The target is a secreted protein from Sphingomonadales, possibly a single domain of it.

Target sequence: MSRAMNLALPEAEVKQICLSQGVSISAIEPLHSGGTRLICTTPAGAEEMRLRLRSHIIDGAVTRHRFYRPPGAQGGY

Starting antibody Fv, with heavy (H:) and light (L:) chains each numbered sequentially: VH: QVQLQESGPGLVKPSETLSLTCTVSGFSVSSYFLHWVRQAPGKGLEWLGVIFGNGKTHYNTPFTSRLTISVDTSKNQFSLKLSSVTAADTAVYYCARGDSAAPDHWGQGTLVTVSS VL: EIVLTQSPDFQSVTPKEKVTITCRASQSVFIFLHWYQQKPDQSPKLLIKHVSTSVSGIPSRFSGSGSGTDFTLTINSLEAEDAATYYCQQTDSNPITFGQGTKLEIK

In silico complex, binder last:
């Protein structure tokens, strides 16, 4: 909840930004309705990313891909 | 092939509502971010707003009281309504899509003139 | 509102020259700065996103650089087909804004 956000950015770009800002990712996945779902490892990391990416936050319900994901896709193997 | 095409009346009277439709092919309107941008003759680009795949909208601040962007997934279309128009709303109107706030595929644009 | 100021407003250039166009933001836009090309009577075309990321299908002579408030679009070895108006755009903060444009003409 406080660690999760949906972003109007491609997954690769979200990963690159988190890396450059030293923010650890717990999970990341593309959204079927466009954009990326990001879950940060810590609430503090999530707060940092919400502030930095404030103009890219998608509010409301989104459509996630409904199929099983490989463990690496969910956990960051 | 990704294609976007604007359609609607080219002439609108002052105080009335400007209404445009963007018909798309090669992608689903529900999976991309859908933008409207305009350009007054001889002027630069002005972003109007975006609608996300979930139906939520973000409008450029000066337009929040006059602008409605909506999507019709059954027709694979999205639309623009701008109420209470004046001559200052005369412009070429573009629809566009993107995977972010920076549109990457654009329609050809359609000129809308606001005149008595 | 973040104002983007491009320089120059207009430039007449010779083919094969290196051309630079600058964009200055009134406050930091982080990496959310993009460049577009618009040829006469055509819709805009995305050239560079996020300061320096190339867009598929764009010639390698186009590159972007900069950070924070100062950004540059570079065209190495200009070609005649590059005559156009170029716009920067920021997407860091609402309202999303464009620079005023830089028109390039070929001598």
């Amino acid at each position: 909840m406080s660690r999760a956000m949906n972003l109007a950015l491609p997954e690769a770009e979200v990963k690159q930004i988190c890396l450059s800002q030293g923010v650890s990712i717990s999970a990341i996945e593309p959204l079927h309705s466009g954009g990326t779902r990001l879950i940060c490892t810590t609430p503090a990391g999530a707060e940092e990313m919400r502030l930095r990416l404030r103009s890219h936050i998608i509010d409301g319900a989104v459509t996630r891909h409904r199929f099983y994901r490989p463990p690496g896709a969910q956990g960051g193997y | 092939q990704v294609q976007l095409q604007e359609s609607g009346p080219g002439l609108v009277k002052p105080s009335e509502t400007l209404s445009l439709t963007c018909t798309v092919s090669g992608f689903s309107v529900s999976s991309y971010f859908l933008h409207w941008v305009r350009q007054a003759p001889g002027k630069g680009l002005e972003w109007l707003g975006v609608i996300f795949g979930n139906g939520k909208t973000h409008y450029n601040t000066p337009f929040t009281s006059r602008l409605t962007i909506s999507v019709d997934t059954s027709k694979n279309q999205f639309s623009l309504k701008l109420s209470s128009v004046t001559a200052a709303d005369t412009a070429v109107y573009y629809c566009a899509r993107g995977d972010s706030a920076a549109p990457d595929h654009w329609g050809q644009g359609t000129l809308v003139t606001v005149s008595s | 509102e973040i104002v983007l100021t491009q320089s120059p407003d207009f430039q007449s250039v010779t083919p094969k020259e290196k051309v630079t166009i600058t964009c200055r933001a009134s406050q930091s836009v982080f990496i959310f700065l993009h460049w577009y090309q618009q040829k006469p009577d055509q819709s805009p075309k995305l050239l560079i996103k996020h300061v320096s990321t190339s867009v598929s299908g764009i010639p390698s002579r186009f590159s972007g650089s900069g950070s924070g408030t100062d950004f540059t679009l570079t065209i190495n070895s200009l070609e005649a087909e590059d005559a156009a108006t170029y716009y920067c755009q920021q997407t860091d903060s609402n309202p999303i804004t464009f620079g005023q444009g830089t028109k390039l003409e070929i001598k």

All structures and binding effects here are computed, not measured.

The binding outlook for L:K49A with L:D92N is likely negative. In the starting design, our first reference, framework residue L:Lys49 forms a salt bridge with target Glu13, and L:Asp92 in CDR-L3 forms one with target Arg54. The mutations remove both binder charges, which may explain the decline, but the mutant has no reliable pose to check this against. The reference stays.

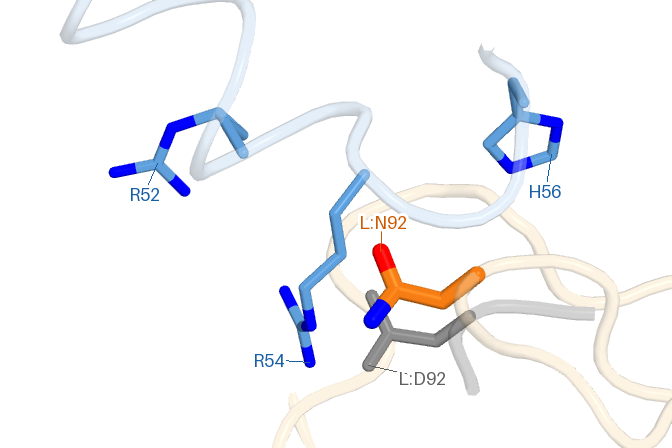
L:D92N laid onto the reference pose, with the old side chain gray, the new one orange, and target Arg52, Arg54 and His56 blue. The close-ups each come from a single predicted structure, whose polar contacts are dashed; the text counts only contacts that most of the models share.

Consider H:K56E with L:V51I, which is predicted to improve binding greatly. In CDR-H2, H:Lys56 only grazes the target, whereas H:Glu56 lies against target Ile58 and Asp59 and hydrogen-bonds to the backbone of Asp59 and Gly60. A carboxylate can accept bonds from backbone amides, which seems to outweigh the like charge of Asp59. L:51 makes no lasting contact in either form, so the glutamate is the likelier cause, though it is not tested alone. This mutant becomes the reference.

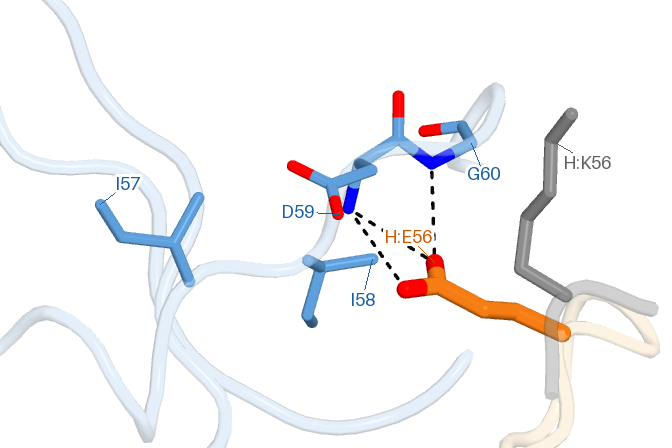
H:K56E beside target Ile57, Ile58, Asp59 and Gly60.

The computed binding verdict on H:E56N with L:F30Y is much worsened. H:Asn56 still bonds to the backbone of target Asp59 but gives up Gly60 and the packing. In CDR-L1, L:Phe30 rests on target Ile17, Gln21 and Arg52; tyrosine keeps Arg52 and hydrogen-bonds to Gln21 but leaves Ile17. Either loss could contribute, and neither mutation is kept.

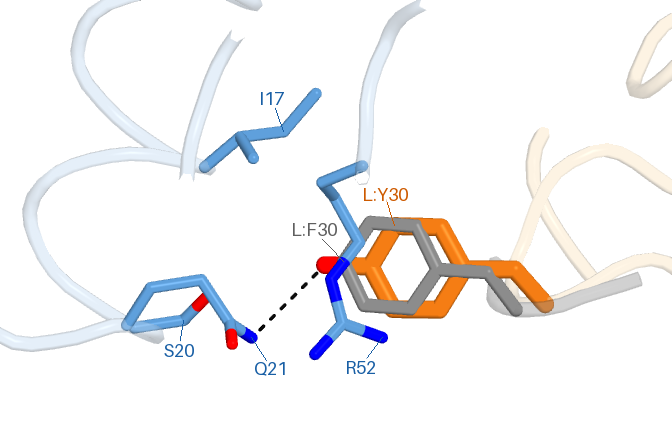
L:F30Y with target Ile17, Ser20, Gln21 and Arg52.

The predicted affinity of the H:L34N, H:H58R mutant comes out ahead of the reference. H:His58 in CDR-H2 has no stable hold on the target. The longer, positive arginine reaches the backbone of target Ile57 and forms a salt bridge with Asp59, a plausible source of the gain. Neither residue at H:34 engages the target steadily, though an indirect effect is possible. Both mutations carry forward.

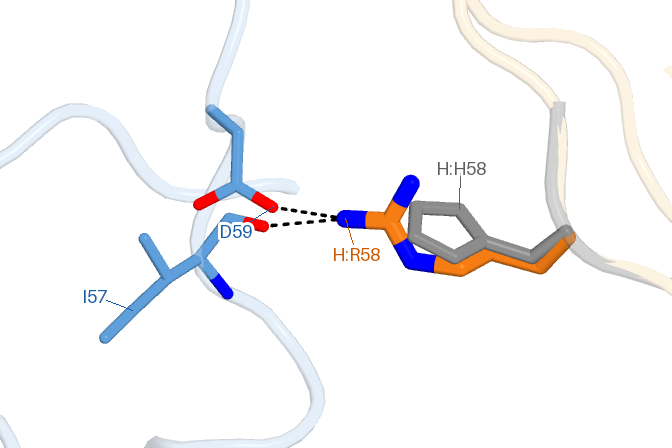
H:H58R with target Ile57 and Asp59.

The expected effect of H:A101L with H:A102V on affinity is beneficial. In CDR-H3, H:Ala101 merely brushes target Ala8, while leucine packs against both Ala8 and His56, probably filling space that alanine leaves open. H:102 has no consistent contact before or after. Meanwhile H:Arg58 trades its salt bridge for a bond to the backbone of target Ser55, and H:Glu56 comes off target Ile58. The pair joins the reference.

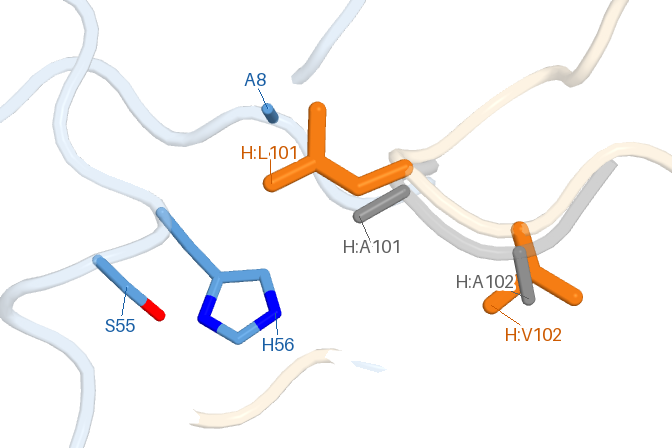
H:A101L and H:A102V, shown with target Ala8, Ser55 and His56.

The predicted affinity class for L:F32L with L:S93F is essentially unaltered. L:Phe32 in CDR-L1 covers target Ile17, Leu53 and His56, of which the smaller leucine retains only His56. L:Thr91 also loses its backbone bond to that histidine. In return, L:Phe93 leans on target Arg54, where serine only skims Ser55. Loss and gain may cancel, and the reference is unchanged.

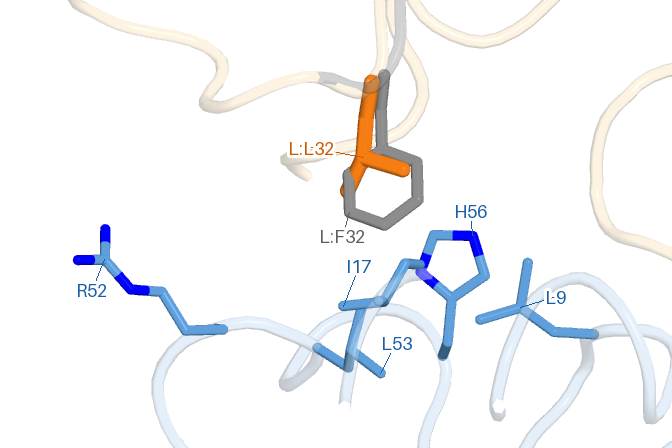
L:F32L among target Leu9, Ile17, Arg52, Leu53 and His56.

For H:G53Q with H:R58Y, the binding outlook is likely very negative. In the reference, H:Gly53 of CDR-H2 just reaches target Ser33, and H:Arg58 bonds to the backbone of target Ser55 and Ile57. Tyrosine may be unable to replace those bonds, and glutamine may disturb a loop shape that suits glycine. The mutant cannot be placed with confidence, so both ideas are conjecture. It is set aside.

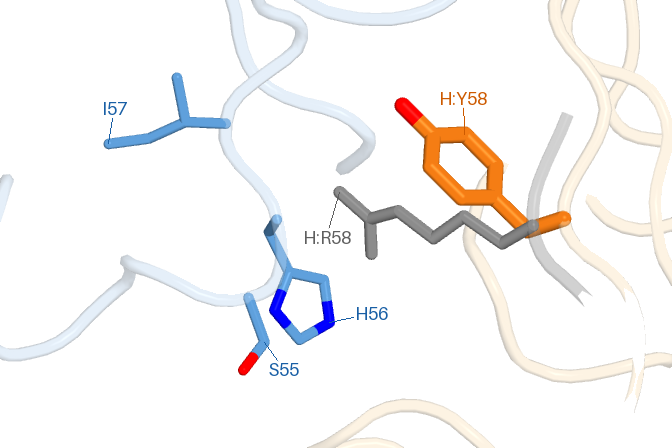
H:R58Y with target Ser55, His56 and Ile57.

Consider H:G53H with L:F30K, which is expected to worsen binding sharply. H:His53 adds packing against target Ser33 and Val62. However, L:Lys30 abandons the phenylalanine's contacts with target Ile17 and Gln21 and hardly meets Arg52, and the salt bridge from L:Asp92 to target Arg54 disappears. A positive side chain probably fits poorly near these arginines, although replacing the glycine may carry its own cost. The reference stands.

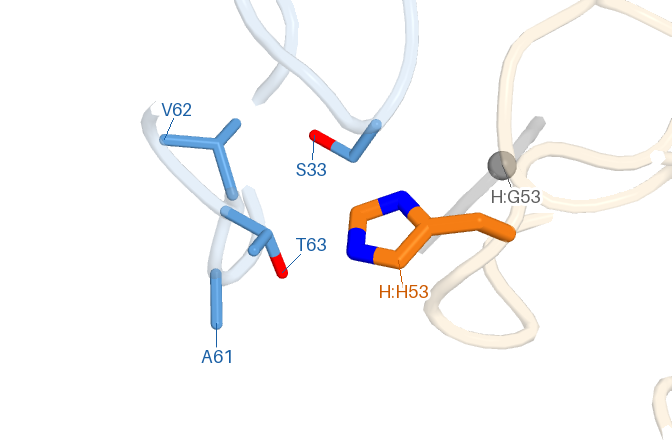
H:G53H with target Ser33, Ala61, Val62 and Thr63.

The modelled binding verdict on L:D92E with L:S93T is about steady. Like aspartate, L:Glu92 pairs with target Arg54 and bonds through its backbone to Ser55. L:Thr93 remains at the fringe of the interface, and L:Thr91 loses its backbone bond to target Ser55. The salt bridge appears to tolerate a longer acid, but neither mutation is adopted.

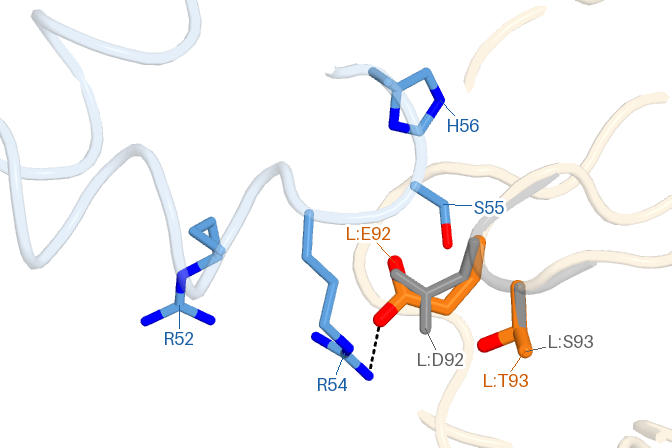
L:D92E and L:S93T with target Arg52, Arg54, Ser55 and His56.

Set against the reference, the computed affinity of the H:F33Y, H:E56D mutant comes out behind. H:Phe33 in CDR-H1 sits on target Ala8, Gly34, Gly35 and Ile58; tyrosine adds hydrogen bonds to the glycines' backbone but loses Ile58. H:Asp56 drops the glutamate's bonds to target Asp59 and Gly60, and H:Leu101 slips off target Ala8. Aspartate looks too short for this site, though the tyrosine may share the blame. Neither is retained.

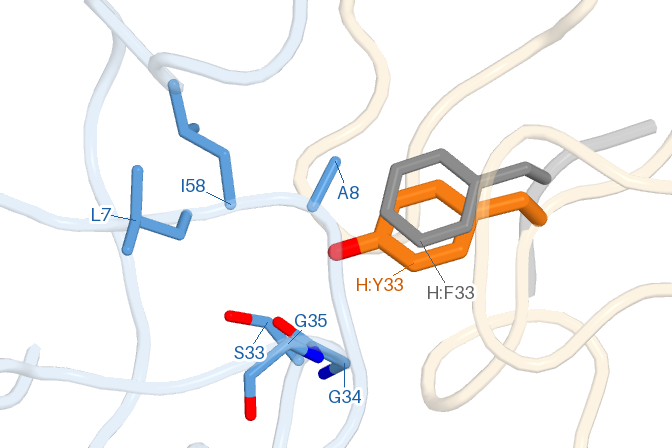
H:F33Y with target Ala8, Gly34, Gly35, Ile58 and their neighbours.

The binding outlook for L:I31M with L:D92Q is likely strongly negative. In the reference, L:Ile31 contacts target Ile17 and L:Asp92 pairs with target Arg54. Glutamine has about the reach of the tolerated glutamate without its charge, which points to the salt bridge. No dependable pose emerges, however, and the more flexible methionine could also matter. The reference is kept.

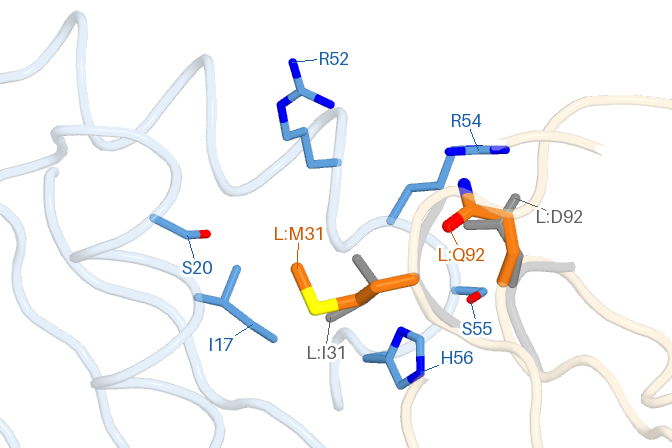
L:I31M and L:D92Q laid onto the reference pose, with target Ile17, Ser20, Arg52, Arg54, Ser55 and His56.

Consider H:R58Y with L:D92E, which is predicted to weaken binding greatly. The Fv adopts a different pose. H:Tyr58 rests on target Phe67 in place of the arginine's bonds to Ser55 and Ile57, and L:Glu92 leaves target Arg54 for His32, Arg66 and Phe67. Since L:D92E is tolerated alongside L:S93T, and both mutants carrying H:R58Y fall far behind, losing the arginine is the likelier cause. Nothing carries forward.

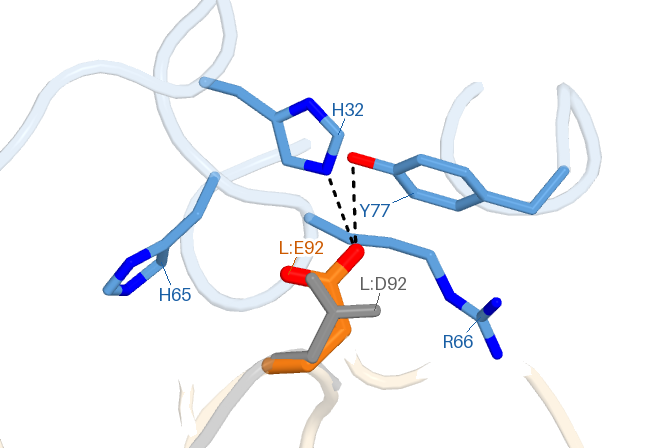
L:D92E, with the old binder laid onto the new pose, near target His32, His65, Arg66 and Tyr77.

For H:L101P with L:D92Y, the computed binding verdict is severely worsened. Proline retains the leucine's contacts with target Ala8 and His56. L:Tyr92 packs against target Arg54 and hydrogen-bonds to it, but offers no opposite charge. H:Arg58 switches from target Ser55 back to Asp59, and L:Thr91 loses its bond to target His56. The missing charge at L:92 may be responsible, as may proline's constraint on CDR-H3. The reference stays.

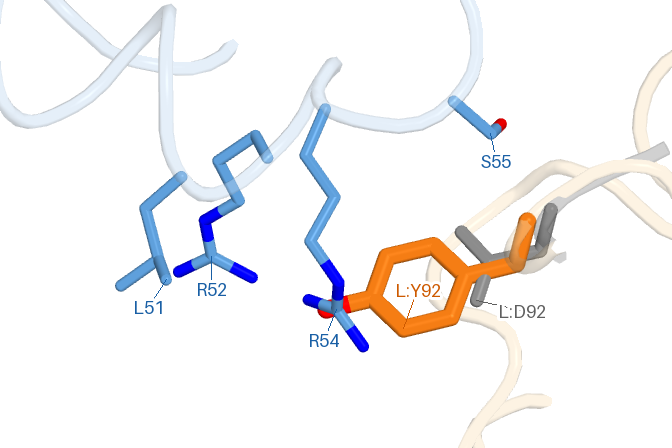
L:D92Y with target Leu51, Arg52, Arg54 and Ser55.

The predicted affinity of the H:F33K, H:N54W mutant comes out far behind the reference. Lysine puts a charge where the H:Phe33 ring covers a largely nonpolar patch, and bulky tryptophan replaces the small H:Asn54, which bonds to the backbone of target Ala61. Either could be disruptive, but the pose is too uncertain to say which. Both are dropped.

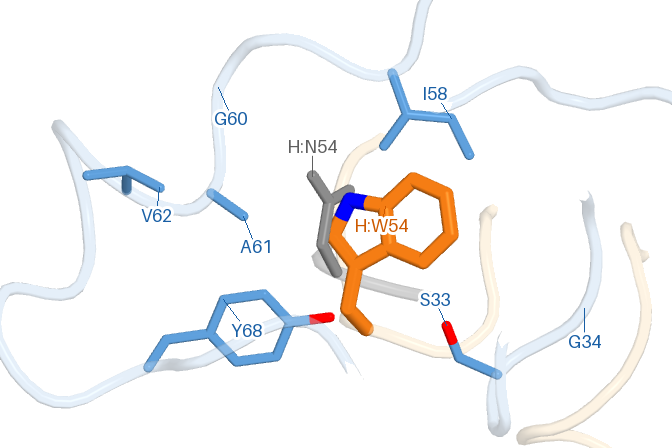
H:N54W with target residues including Ser33, Ile58, Gly60, Ala61 and Val62.

Little effect on affinity is expected from L:K49N with L:T91N. L:Asn49 replaces the salt bridge to target Glu13 with a hydrogen bond. L:Asn91 in CDR-L3 keeps the threonine's backbone bonds to target Ser55 and His56 and adds a side-chain bond to His56, while H:Leu101 loses its packing there. A neutral polar partner may be enough for Glu13, or the changes may offset each other. The reference is unchanged.

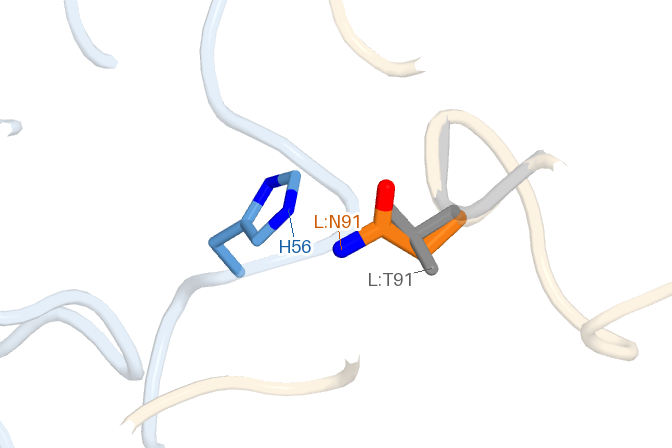
L:T91N beside target His56.

The modelled affinity class for H:D99E with L:F30Y is roughly unaltered. H:Asp99 in CDR-H3 lies against target Pro10, close to the like charge of Glu13; glutamate loosens the contact and escapes that charge. L:Tyr30 again exchanges packing on target Ile17 and Gln21 for a hydrogen bond to Gln21. Its tolerance here suggests that H:E56N drives the earlier decline in which both appear, although the backgrounds differ. Neither mutation is kept.

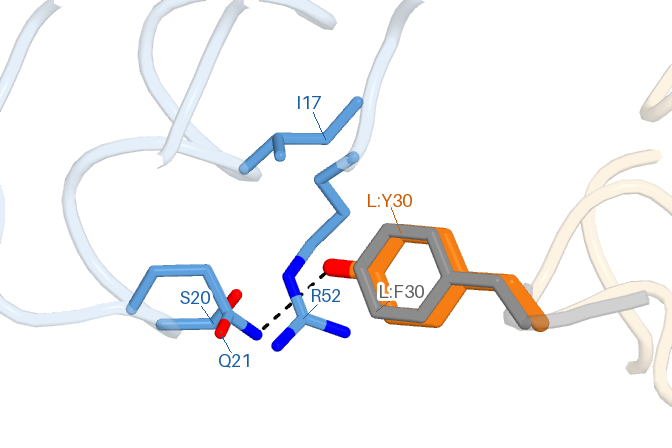
L:F30Y near target Ile17, Ser20, Gln21 and Arg52.

The best design in the series carries H:L34N, H:K56E, H:H58R, H:A101L, H:A102V and L:V51I. It is predicted to bind far better than the start, with a confidently modelled interface.

Final sequence: VH: QVQLQESGPGLVKPSETLSLTCTVSGFSVSSYFNHWVRQAPGKGLEWLGVIFGNGETRYNTPFTSRLTISVDTSKNQFSLKLSSVTAADTAVYYCARGDSLVPDHWGQGTLVTVSS VL: EIVLTQSPDFQSVTPKEKVTITCRASQSVFIFLHWYQQKPDQSPKLLIKHISTSVSGIPSRFSGSGSGTDFTLTINSLEAEDAATYYCQQTDSNPITFGQGTKLEIK

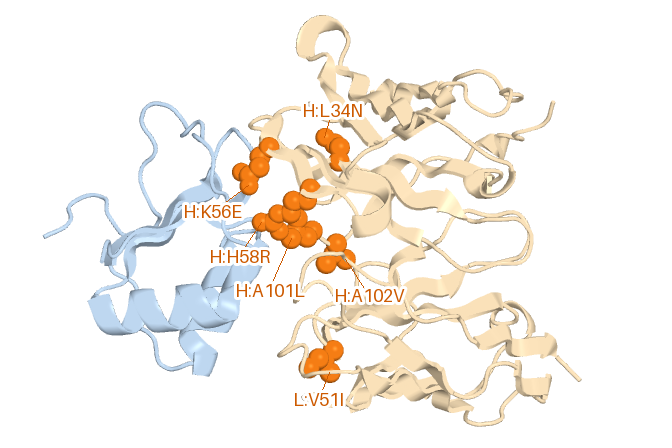
The whole final complex, with the target pale blue, the binder pale orange, and side chains that differ from the start as orange spheres.

Against this target, the predictions favor long polar side chains that reach the backbone between Ser55 and Gly60: glutamate at H:56 and arginine at H:58. Designs with lysine, asparagine or aspartate at H:56, or histidine or tyrosine at H:58, rank lower. They also favor an acid at L:92, either aspartate or glutamate, opposite target Arg54. Target Glu13 seems less demanding, accepting lysine or asparagine at L:49.

For packing, the favored arrangement puts H:Phe33 over target Ala8, Gly34, Gly35 and Ile58, and H:Leu101 against target Ala8 and His56. An aromatic ring at L:30 and hydrophobic residues at L:31 and L:32 cover the target helices around Ile17 and Arg52 to His56. Small polar H:Ser31 and H:Asn54 bond to the target backbone at His32 and Ala61, while L:91 and L:93 allow some variation.

The predictions argue against neutralizing L:92, placing lysine at H:33 or L:30, and adding bulk at H:Gly53 or H:Asn54. Because every mutation is tested with a partner, these preferences are inferences, firmest at H:56, H:58 and L:92, where several mutants agree.